# Tuning an antibody Fv against phosphoribosyl-ATP pyrophosphatase

The target was phosphoribosyl-ATP pyrophosphatase, a bacterial enzyme of histidine biosynthesis.

Target sequence: MTLLHDLEQTILSRKGTDPDTSWTAKLLSKGPEKCAEKFGEEAIEAIIEAVKDDKAKLASEGADVLYHFLVMLAARDVALDDVLTVLAERQGLSGLAEKAARPKG

The binder was an antibody Fv, with each chain numbered sequentially.

Starting design: VH: EVKLLESGGGLVQPGGSLKLSCAASGFISKYVWMNWVRQAPGKGLEWIGEIDDLEGEINYTPSLKDKFIISRDNAKNTLYLQMIKVRSEDTALYYCVRALMFIEMLDSWGQGTLVTVSA VL: QAVVTQESALTTSPGETVTLTCRSSTGAITRKHEVNWVQEKPDHLFTGLIGGTSIRVPGVPARFSGSLIGDKAALTITGAQTEDEAIYFCALRYSNIWVFGGGTKLTVL

This is the structural model for those sequences.
């Protein structure tokens, strides 16, 4: 399990729970449109830091982008592995794309 | 390296007030809760409250909400605890604690500042 | 208000596995309680160990693990070390507040 898969599992464990229990649960409770809006906000912050050439701030905004990307996917029941399957296919990794698409046992 | 340094503790008379500070450094202050926790002599830990670094949401232990005011100065990366009409039972070490927001983890603790309430 | 209960003291030996537990007065502890474990060493040195029930704080040795066992939260030390002698607190999230347990004094002889 990668760091991103671990983060995805944390996010999924909070979906549908008491919104006051955690910030992630509160964000998810606001619905998929709000989750997508938050992703867009962090993406803009990352772009700003990229053009400024501030490496530490870009890494920080990049982490926020990845978190909000996973939240946005979770809000619509899209798994990280669904995205990785598409990415692997675009890299010519048919065997990897096939494995990532299989139901997990 | 995350560093949390509390200050402002000392001797205070019952009925007085005191404002504690926590200087935070070593991290970009985003997606965190900043917390106050206290430990009275010979006792366990008591959570006082938290403030986020986003919209400034503040939550308190309900029985303590009339005794304390939590605030934050983001420009100085400093957390505050205003103590109101202190009593002898408020004698304790007061700790500044960071919580990560993505996983609700109380990961970094300061060394504490001592408040002694004595006539 | 909820009460969080821990063993007052436990004794173990170097190399042994020991499990500390945490119980809620409100019922079974689940992942929604965002269980944290915190270590206190002399003199009042506090270190976060576990958050989100089972996730180690970076730098915490792998011998520390968090889990849910039945209705309780658990901190397991697999192969206890003499330096693990300390007081261990659990903290539970109840909606928008944290409640600490009374702490467990672990002695390693």
């Amino acid at each position: 399990m990668t760091l991103l898969h671990d983060l995805e599992q944390t996010i999924l464990s909070r979906k549908g729970t008491d919104p006051d229990t955690s910030w992630t649960a509160k964000l998810l409770s606001k619905g998929p449109e709000k989750c997508a809006e938050k992703f867009g906000e962090e993406a803009i912050e990352a772009i700003i830091e990229a053009v400024k050439d501030d490496k530490a701030k870009l890494a920080s905004e990049g982490a926020d982008v990845l978190y909000h990307f996973l939240v946005m996917l979770a809000a619509r029941d899209v798994a990280l592995d669904d995205v990785l399957t598409v990415l692997a296919e675009r890299q010519g990794l048919s065997g990897l794309a096939e494995k990532a698409a299989r139901p997990k046992g | 390296e995350v560093k949390l340094l509390e200050s402002g503790g000392g001797l205070v008379q019952p009925g007085g007030s005191l404002k504690l500070s926590c200087a935070a450094s070593g991290f970009i202050s985003k997606y965190v809760w900043m917390n106050w926790v206290r430990q009275a002599p010979g006792k366990g830990l008591e959570w006082i409250g938290e403030i986020d670094d986003l919209e400034g949401e503040i939550n308190y232990t309900p029985s303590l909400k009339d005794k304390f005011i939590i605030s934050r100065d983001n420009a100085k990366n400093t957390l505050y605890l205003q103590m109101i009409k202190v009593r002898s039972e408020d004698t304790a070490l007061y700790y500044c604690v960071r919580a990560l927001m993505f996983i609700e983890m109380l990961d970094s603790w300061g060394q504490g500042t001592l408040v002694t309430v004595s006539a | 208000q909820a009460v969080v209960t821990q063993e007052s003291a436990l004794t173990t030996s170097p190399g042994e596995t020991v499990t500390l537990t945490c119980r809620s007065s409100t019922g079974a502890i689940t992942r929604k309680h965002e269980v944290n474990w915190v270590q206190e060493k002399p003199d009042h040195l506090f270190t976060g160990l576990i958050g989100g029930t089972s996730i180690r704080v970076p730098g915490v040795p792998a011998r520390f693990s968090g889990s849910l066992i039945g209705d309780k939260a658990a901190l397991t030390i697999t192969g206890a070390q003499t330096e693990d002698e300390a007081i261990y607190f659990c903290a539970l999230r109840y909606s928008n507040i944290w409640v600490f347990g009374g702490g467990t004094k672990l002695t390693v002889l």

The site spanned a target loop, from about K15 to S22, and the surrounding helices. These presented R14, the aromatic residues W23, Y67 and H68, and an acidic patch of E42, E45, E61 and D64. At the start, heavy K30 and Y31 in CDR-H1 faced that patch, CDR-H3 reached T10, R14, W23 and Y67, and the light chain lay along the loop.

All structures and changes in binding described here came from computation, not experiment. Each variant was built on the working design, the best so far, and compared with it.

## 1. Light E34→V

With light E34→V in CDR-L1, the design ranked higher. The glutamate had formed a salt bridge with target R14, whereas valine only grazed R14 and T21. Heavy E104 now paired with R14 and traded its hydrogen bond to the target W23 backbone for one to S22, while heavy W33 settled against W23. R14 may have been better served by the heavy-chain carboxylate, without another acid competing nearby. This variant became the working design.

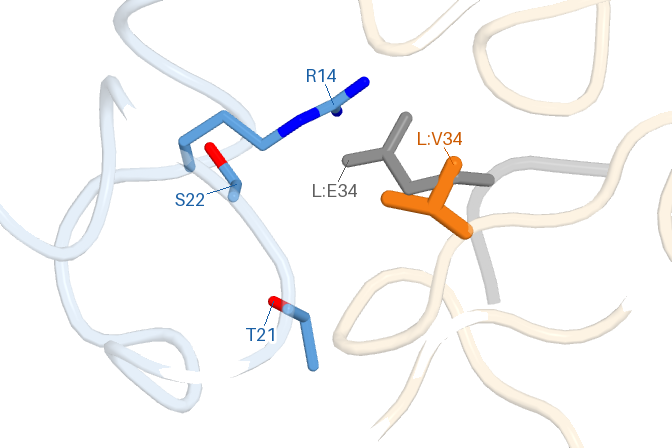
Light E34→V near target R14, T21 and S22, with the old side chain gray, the new one orange and target residues blue. The close-ups each come from a single predicted structure, whose polar contacts are dashed; the discussion ignores those that don't recur across predictions.

## 2. Heavy M101→K and light R31→N

Combining heavy M101→K in CDR-H3 with light R31→N in CDR-L1 gave a variant that ranked lower. Lysine still lay against target W23, as methionine had, but heavy W33 and L54 lost their hold on that ring. The shorter asparagine gave up arginine's hydrogen bond to the target S13 backbone and only brushed T17. Either the charge beside W23 or the lost reach could have been responsible, and neither substitution was kept.

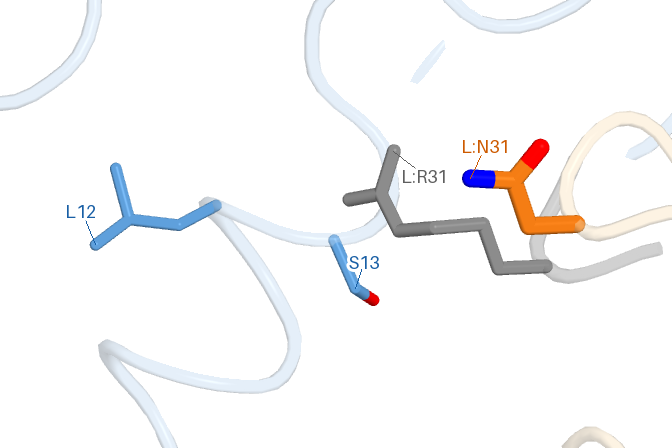
Light R31→N beside target L12 and S13.

## 3. Heavy E104→L and light N96→D

The variant carrying heavy E104→L in CDR-H3 and light N96→D in CDR-L3 ranked far lower. Heavy E104 had paired with target R14 and hydrogen-bonded to S22, while light N96 had hydrogen-bonded to target D20. The new complex could not be modelled reliably. Leucine cannot form a salt bridge, and aspartate would bring like charge toward D20, so both were plausible culprits.

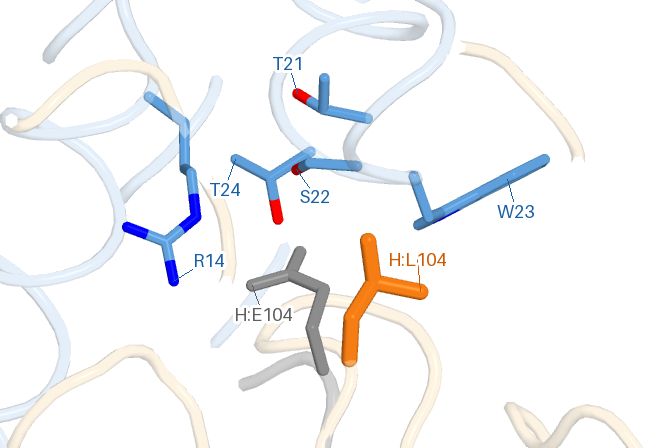
Heavy E104→L, laid onto the earlier design's pose, with target R14 and T21 to T24.

## 4. Light R93→L

Light R93→L, in CDR-L3, was predicted to bind more weakly. Leucine rested on target T21 just as arginine had, and heavy I28 picked up a contact with target K57. These contacts did not explain the decline, though a nonpolar side chain may be a poor match for this polar loop.

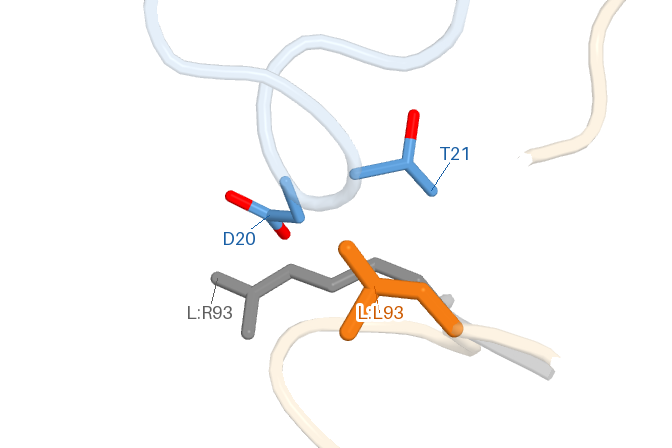
Light R93→L next to target D20 and T21.

## 5. Heavy Y31→A

Replacing heavy Y31 with alanine (Y31→A) left the design ranked far lower. This CDR-H1 tyrosine had packed against target W23 and D64 and hydrogen-bonded to E42 and H68. Alanine kept only a glancing contact with D64. New packing by heavy I28 on target A56 and K57, and by heavy F102 on W23, did not compensate. Tyrosine probably suited this spot because it combined a broad ring with a hydroxyl for the polar neighbours.

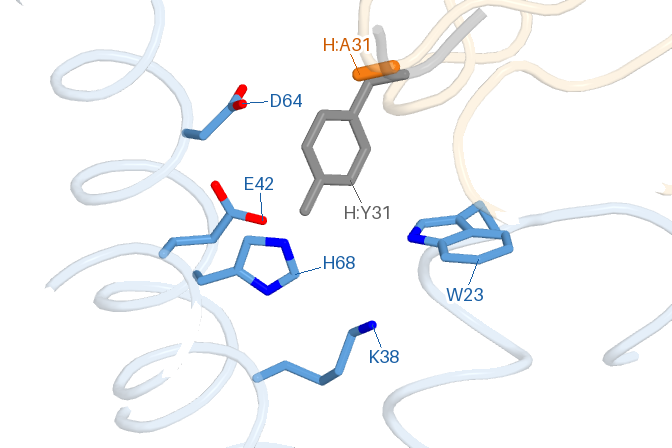
Heavy Y31→A among target W23, K38, E42, D64 and H68.

## 6. Heavy E104→K

The single substitution heavy E104→K ranked far lower. The glutamate had engaged target R14 and S22, but with lysine no dependable binding arrangement emerged. Reversing the charge would be expected to turn attraction to R14 into repulsion. Together with the leucine in variant 3, this suggested that the position needed an acid.

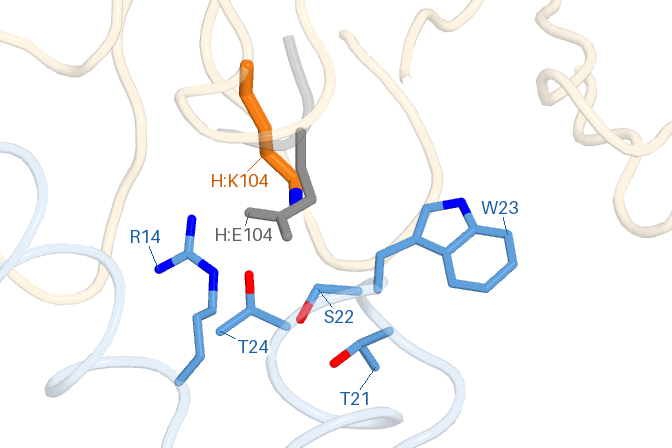
Heavy E104→K with target R14, T21, S22, W23 and T24.

## 7. Light R93→F

Light R93→F ranked lower. Phenylalanine preserved the packing on target T21, and heavy E104 regained its hydrogen bond to the target W23 backbone, so again the contacts offered no clear cause. With both an aliphatic and an aromatic replacement falling short, arginine's charge or hydrogen-bonding ability seemed to matter near target D20 and T21. It was retained.

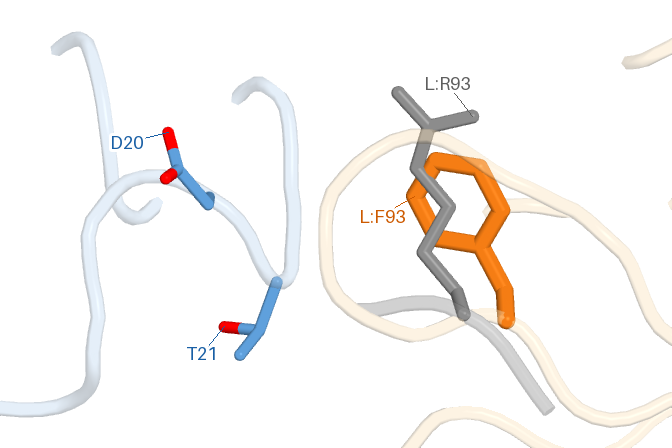
Light R93→F beside target D20 and T21.

## 8. Heavy F102→A

With heavy F102→A in CDR-H3, binding was predicted to be much weaker. The phenylalanine had packed against target Y67, and the alanine variant could not be placed on the target with confidence. A methyl group offers little of a ring's nonpolar surface, so the substitution probably removed an anchor for CDR-H3.

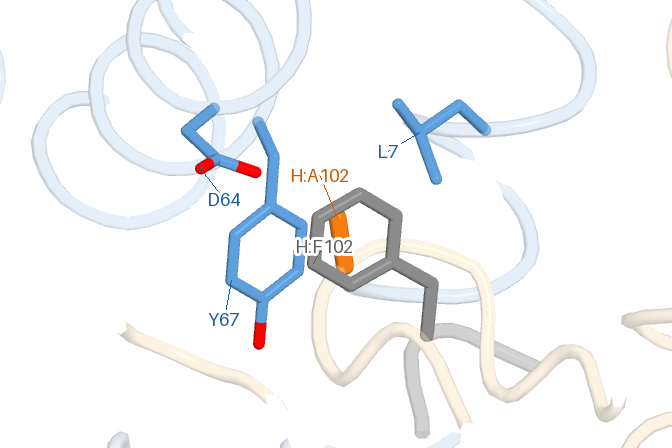
Heavy F102→A near target L7, D64 and Y67.

## 9. Light N96→R

Light N96→R was predicted to bind more tightly. Arginine preserved the packing and the backbone-to-backbone hydrogen bond with target D20, and replaced asparagine's additional hydrogen bond with a salt bridge. Pairing opposite charges apparently outweighed the loss of heavy W33 packing on target W23. The substitution joined light V34 in the working design.

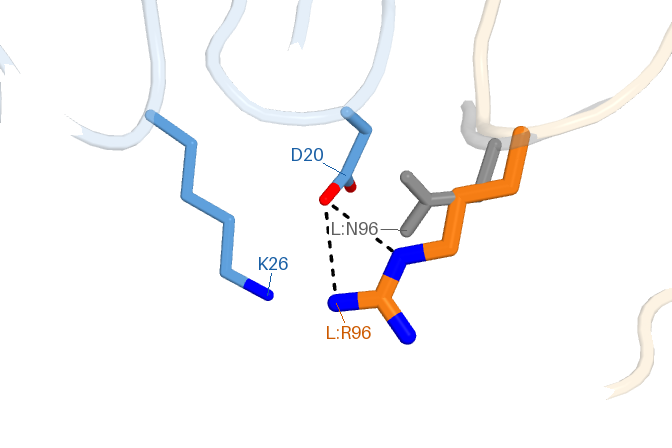
Light N96→R with target D20 and K26.

## 10. Heavy F102→M

The heavy F102→M variant ranked lower. Methionine still reached target Y67, and the decline was milder than it had been with alanine. Nonpolar bulk therefore seemed to do part of the job, with a flat, rigid ring probably fitting against the tyrosine better than a flexible chain. Phenylalanine stayed.

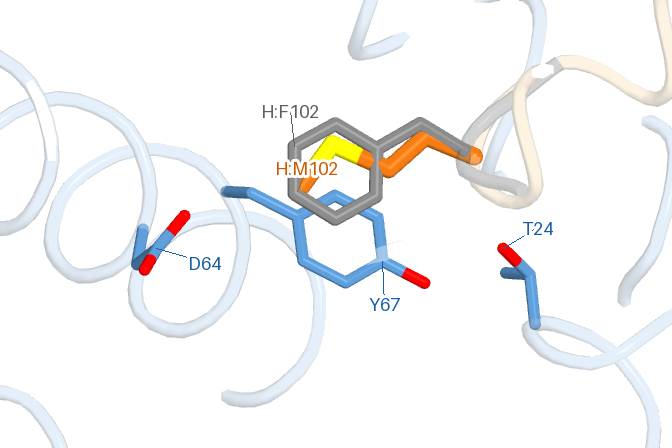
Heavy F102→M near target T24, D64 and Y67.

## 11. Light K32→R

After light K32→R in CDR-L1, the ranking was essentially unchanged. Lysine had skimmed target G16, T17, D18 and T21. Arginine packed on T17 and D18, and its backbone hydrogen-bonded to T21. The closer contact brought no evident benefit, perhaps because this edge of the loop was exposed to solvent, and the substitution was not adopted.

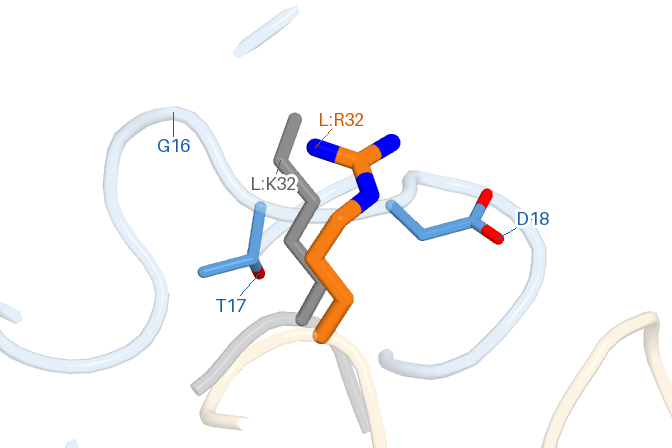
Light K32→R along target G16, T17 and D18.

## 12. Heavy L54→I and light K32→G

Heavy L54→I in CDR-H2, together with light K32→G, ranked about level with the working design. Isoleucine packed on target W23 as leucine had, and heavy W33 and E55 also came against the ring. Glycine, like lysine, remained at the fringe of the target loop. Unless the effects cancelled, both positions tolerated these changes. Neither was carried forward.

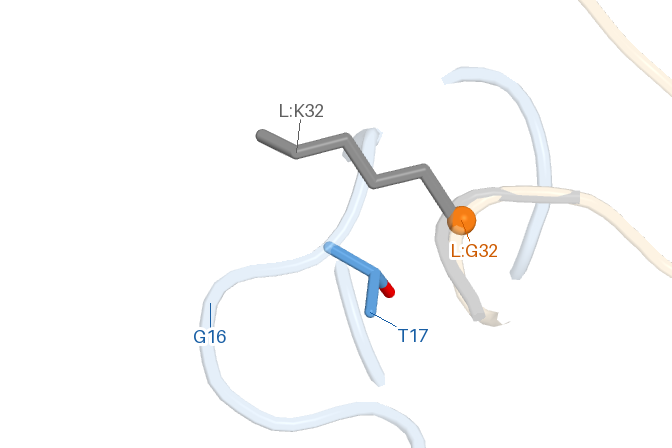
Light K32→G beside target G16 and T17.

## 13. Heavy W33→E and light R96→Q

Pairing heavy W33→E in CDR-H1 with light R96→Q was predicted to weaken binding. The tryptophan had only brushed target W23, and glutamate found no stable partner. Glutamine kept the packing and backbone hydrogen bond with target D20 but lacked the salt bridge. Light V34 and R93 also lost contacts with target T21. The missing charge pair fitted the lesson of variant 9, although removing the large tryptophan could have contributed too.

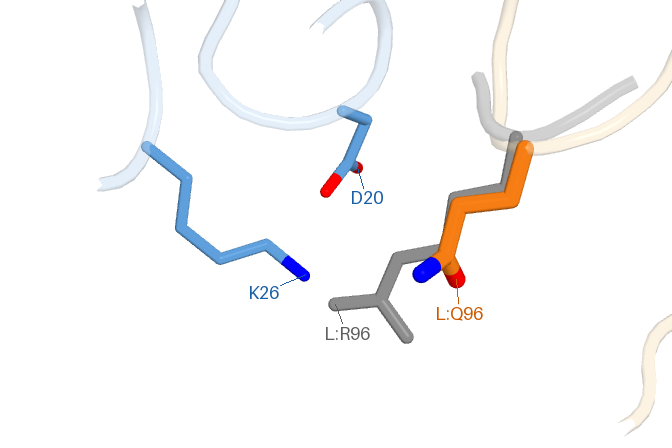
Light R96→Q with target D20 and K26.

## 14. Light H33→N

Light H33→N, in CDR-L1, made no appreciable difference to the ranking. Histidine had been marginally in contact with target T21, and asparagine made no lasting contact. Light S95 gained a hydrogen bond to target D20, while light V34 lost its packing on T21 and light R93 its hydrogen bond to the T21 backbone. These shifts may have balanced out, and the working design kept its histidine.

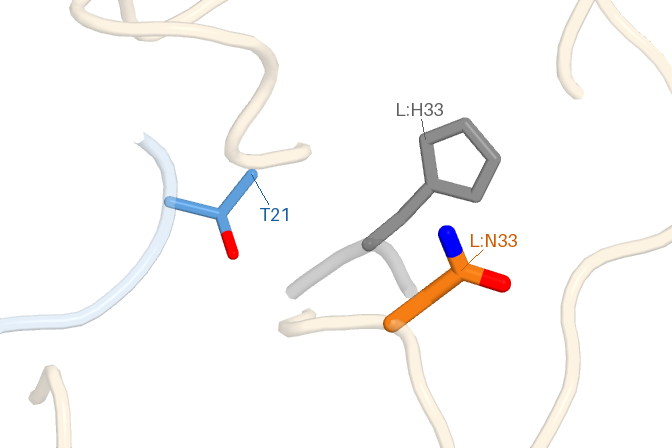
Light H33→N beside target T21.

## 15. Heavy E57→Q and heavy E104→D

The variant with heavy E57→Q in CDR-H2 and heavy E104→D ranked higher. Neither residue at heavy position 57 held a steady contact, although the glutamate had paired with target K26 in the starting design. The shorter aspartate at heavy position 104 kept the salt bridge to target R14 but let go of S22. Heavy F102 gained packing on target D64, while light V34 lost its contact with T21 and light R96 its backbone hydrogen bond to D20.

The acid's charge thus seemed more important than its bond to S22. The gain could not be assigned to either substitution alone, and both were kept.

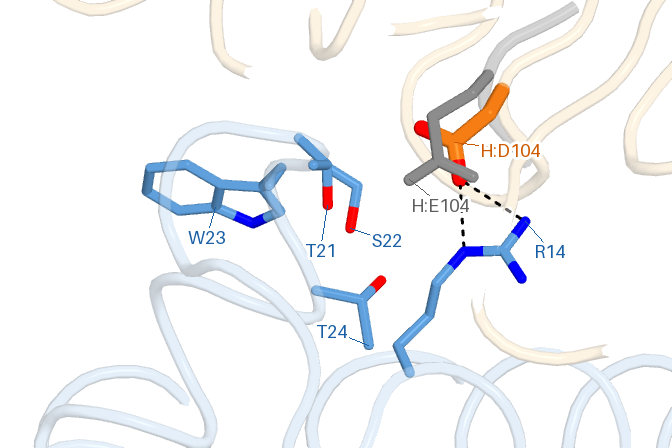
Heavy E104→D with target R14, T21, S22, W23 and T24.

## The best design and what the target wants

Variant 15 was the best overall, carrying light E34→V and N96→R with heavy E57→Q and E104→D. It ranked far higher than the starting design, and its interface was modelled with confidence.

Final design: VH: EVKLLESGGGLVQPGGSLKLSCAASGFISKYVWMNWVRQAPGKGLEWIGEIDDLEGQINYTPSLKDKFIISRDNAKNTLYLQMIKVRSEDTALYYCVRALMFIDMLDSWGQGTLVTVSA VL: QAVVTQESALTTSPGETVTLTCRSSTGAITRKHVVNWVQEKPDHLFTGLIGGTSIRVPGVPARFSGSLIGDKAALTITGAQTEDEAIYFCALRYSRIWVFGGGTKLTVL

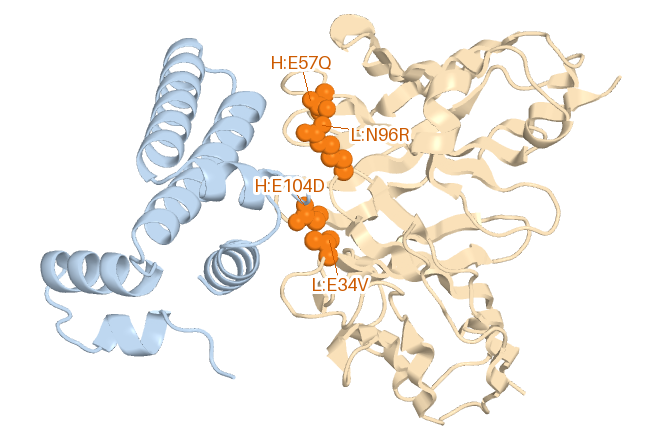
The whole final complex, with the target pale blue, the binder pale orange and side chains that differ from the start shown as orange spheres.

The predictions favored aromatic anchors flanked by matched charges. The anchors were heavy Y31, packing on target W23 and hydrogen-bonding to E42 and H68, and heavy F102, against target Y67 and D64. The charges were an acid at heavy position 104 for target R14 and arginine at light position 96 for target D20. Arginine was also preferred at light position 93, beside T21, and valine over glutamate at light position 34.

Heavy K30 bridged the target's acidic patch and heavy I103 packed on T10, but neither was varied. Heavy L54 and M101 supplied nonpolar contact with target W23, while light positions 32 and 33 appeared permissive.

The predictions argued against shrinking either aromatic anchor, removing or reversing the negative charge facing R14, and putting hydrophobic side chains at light position 93.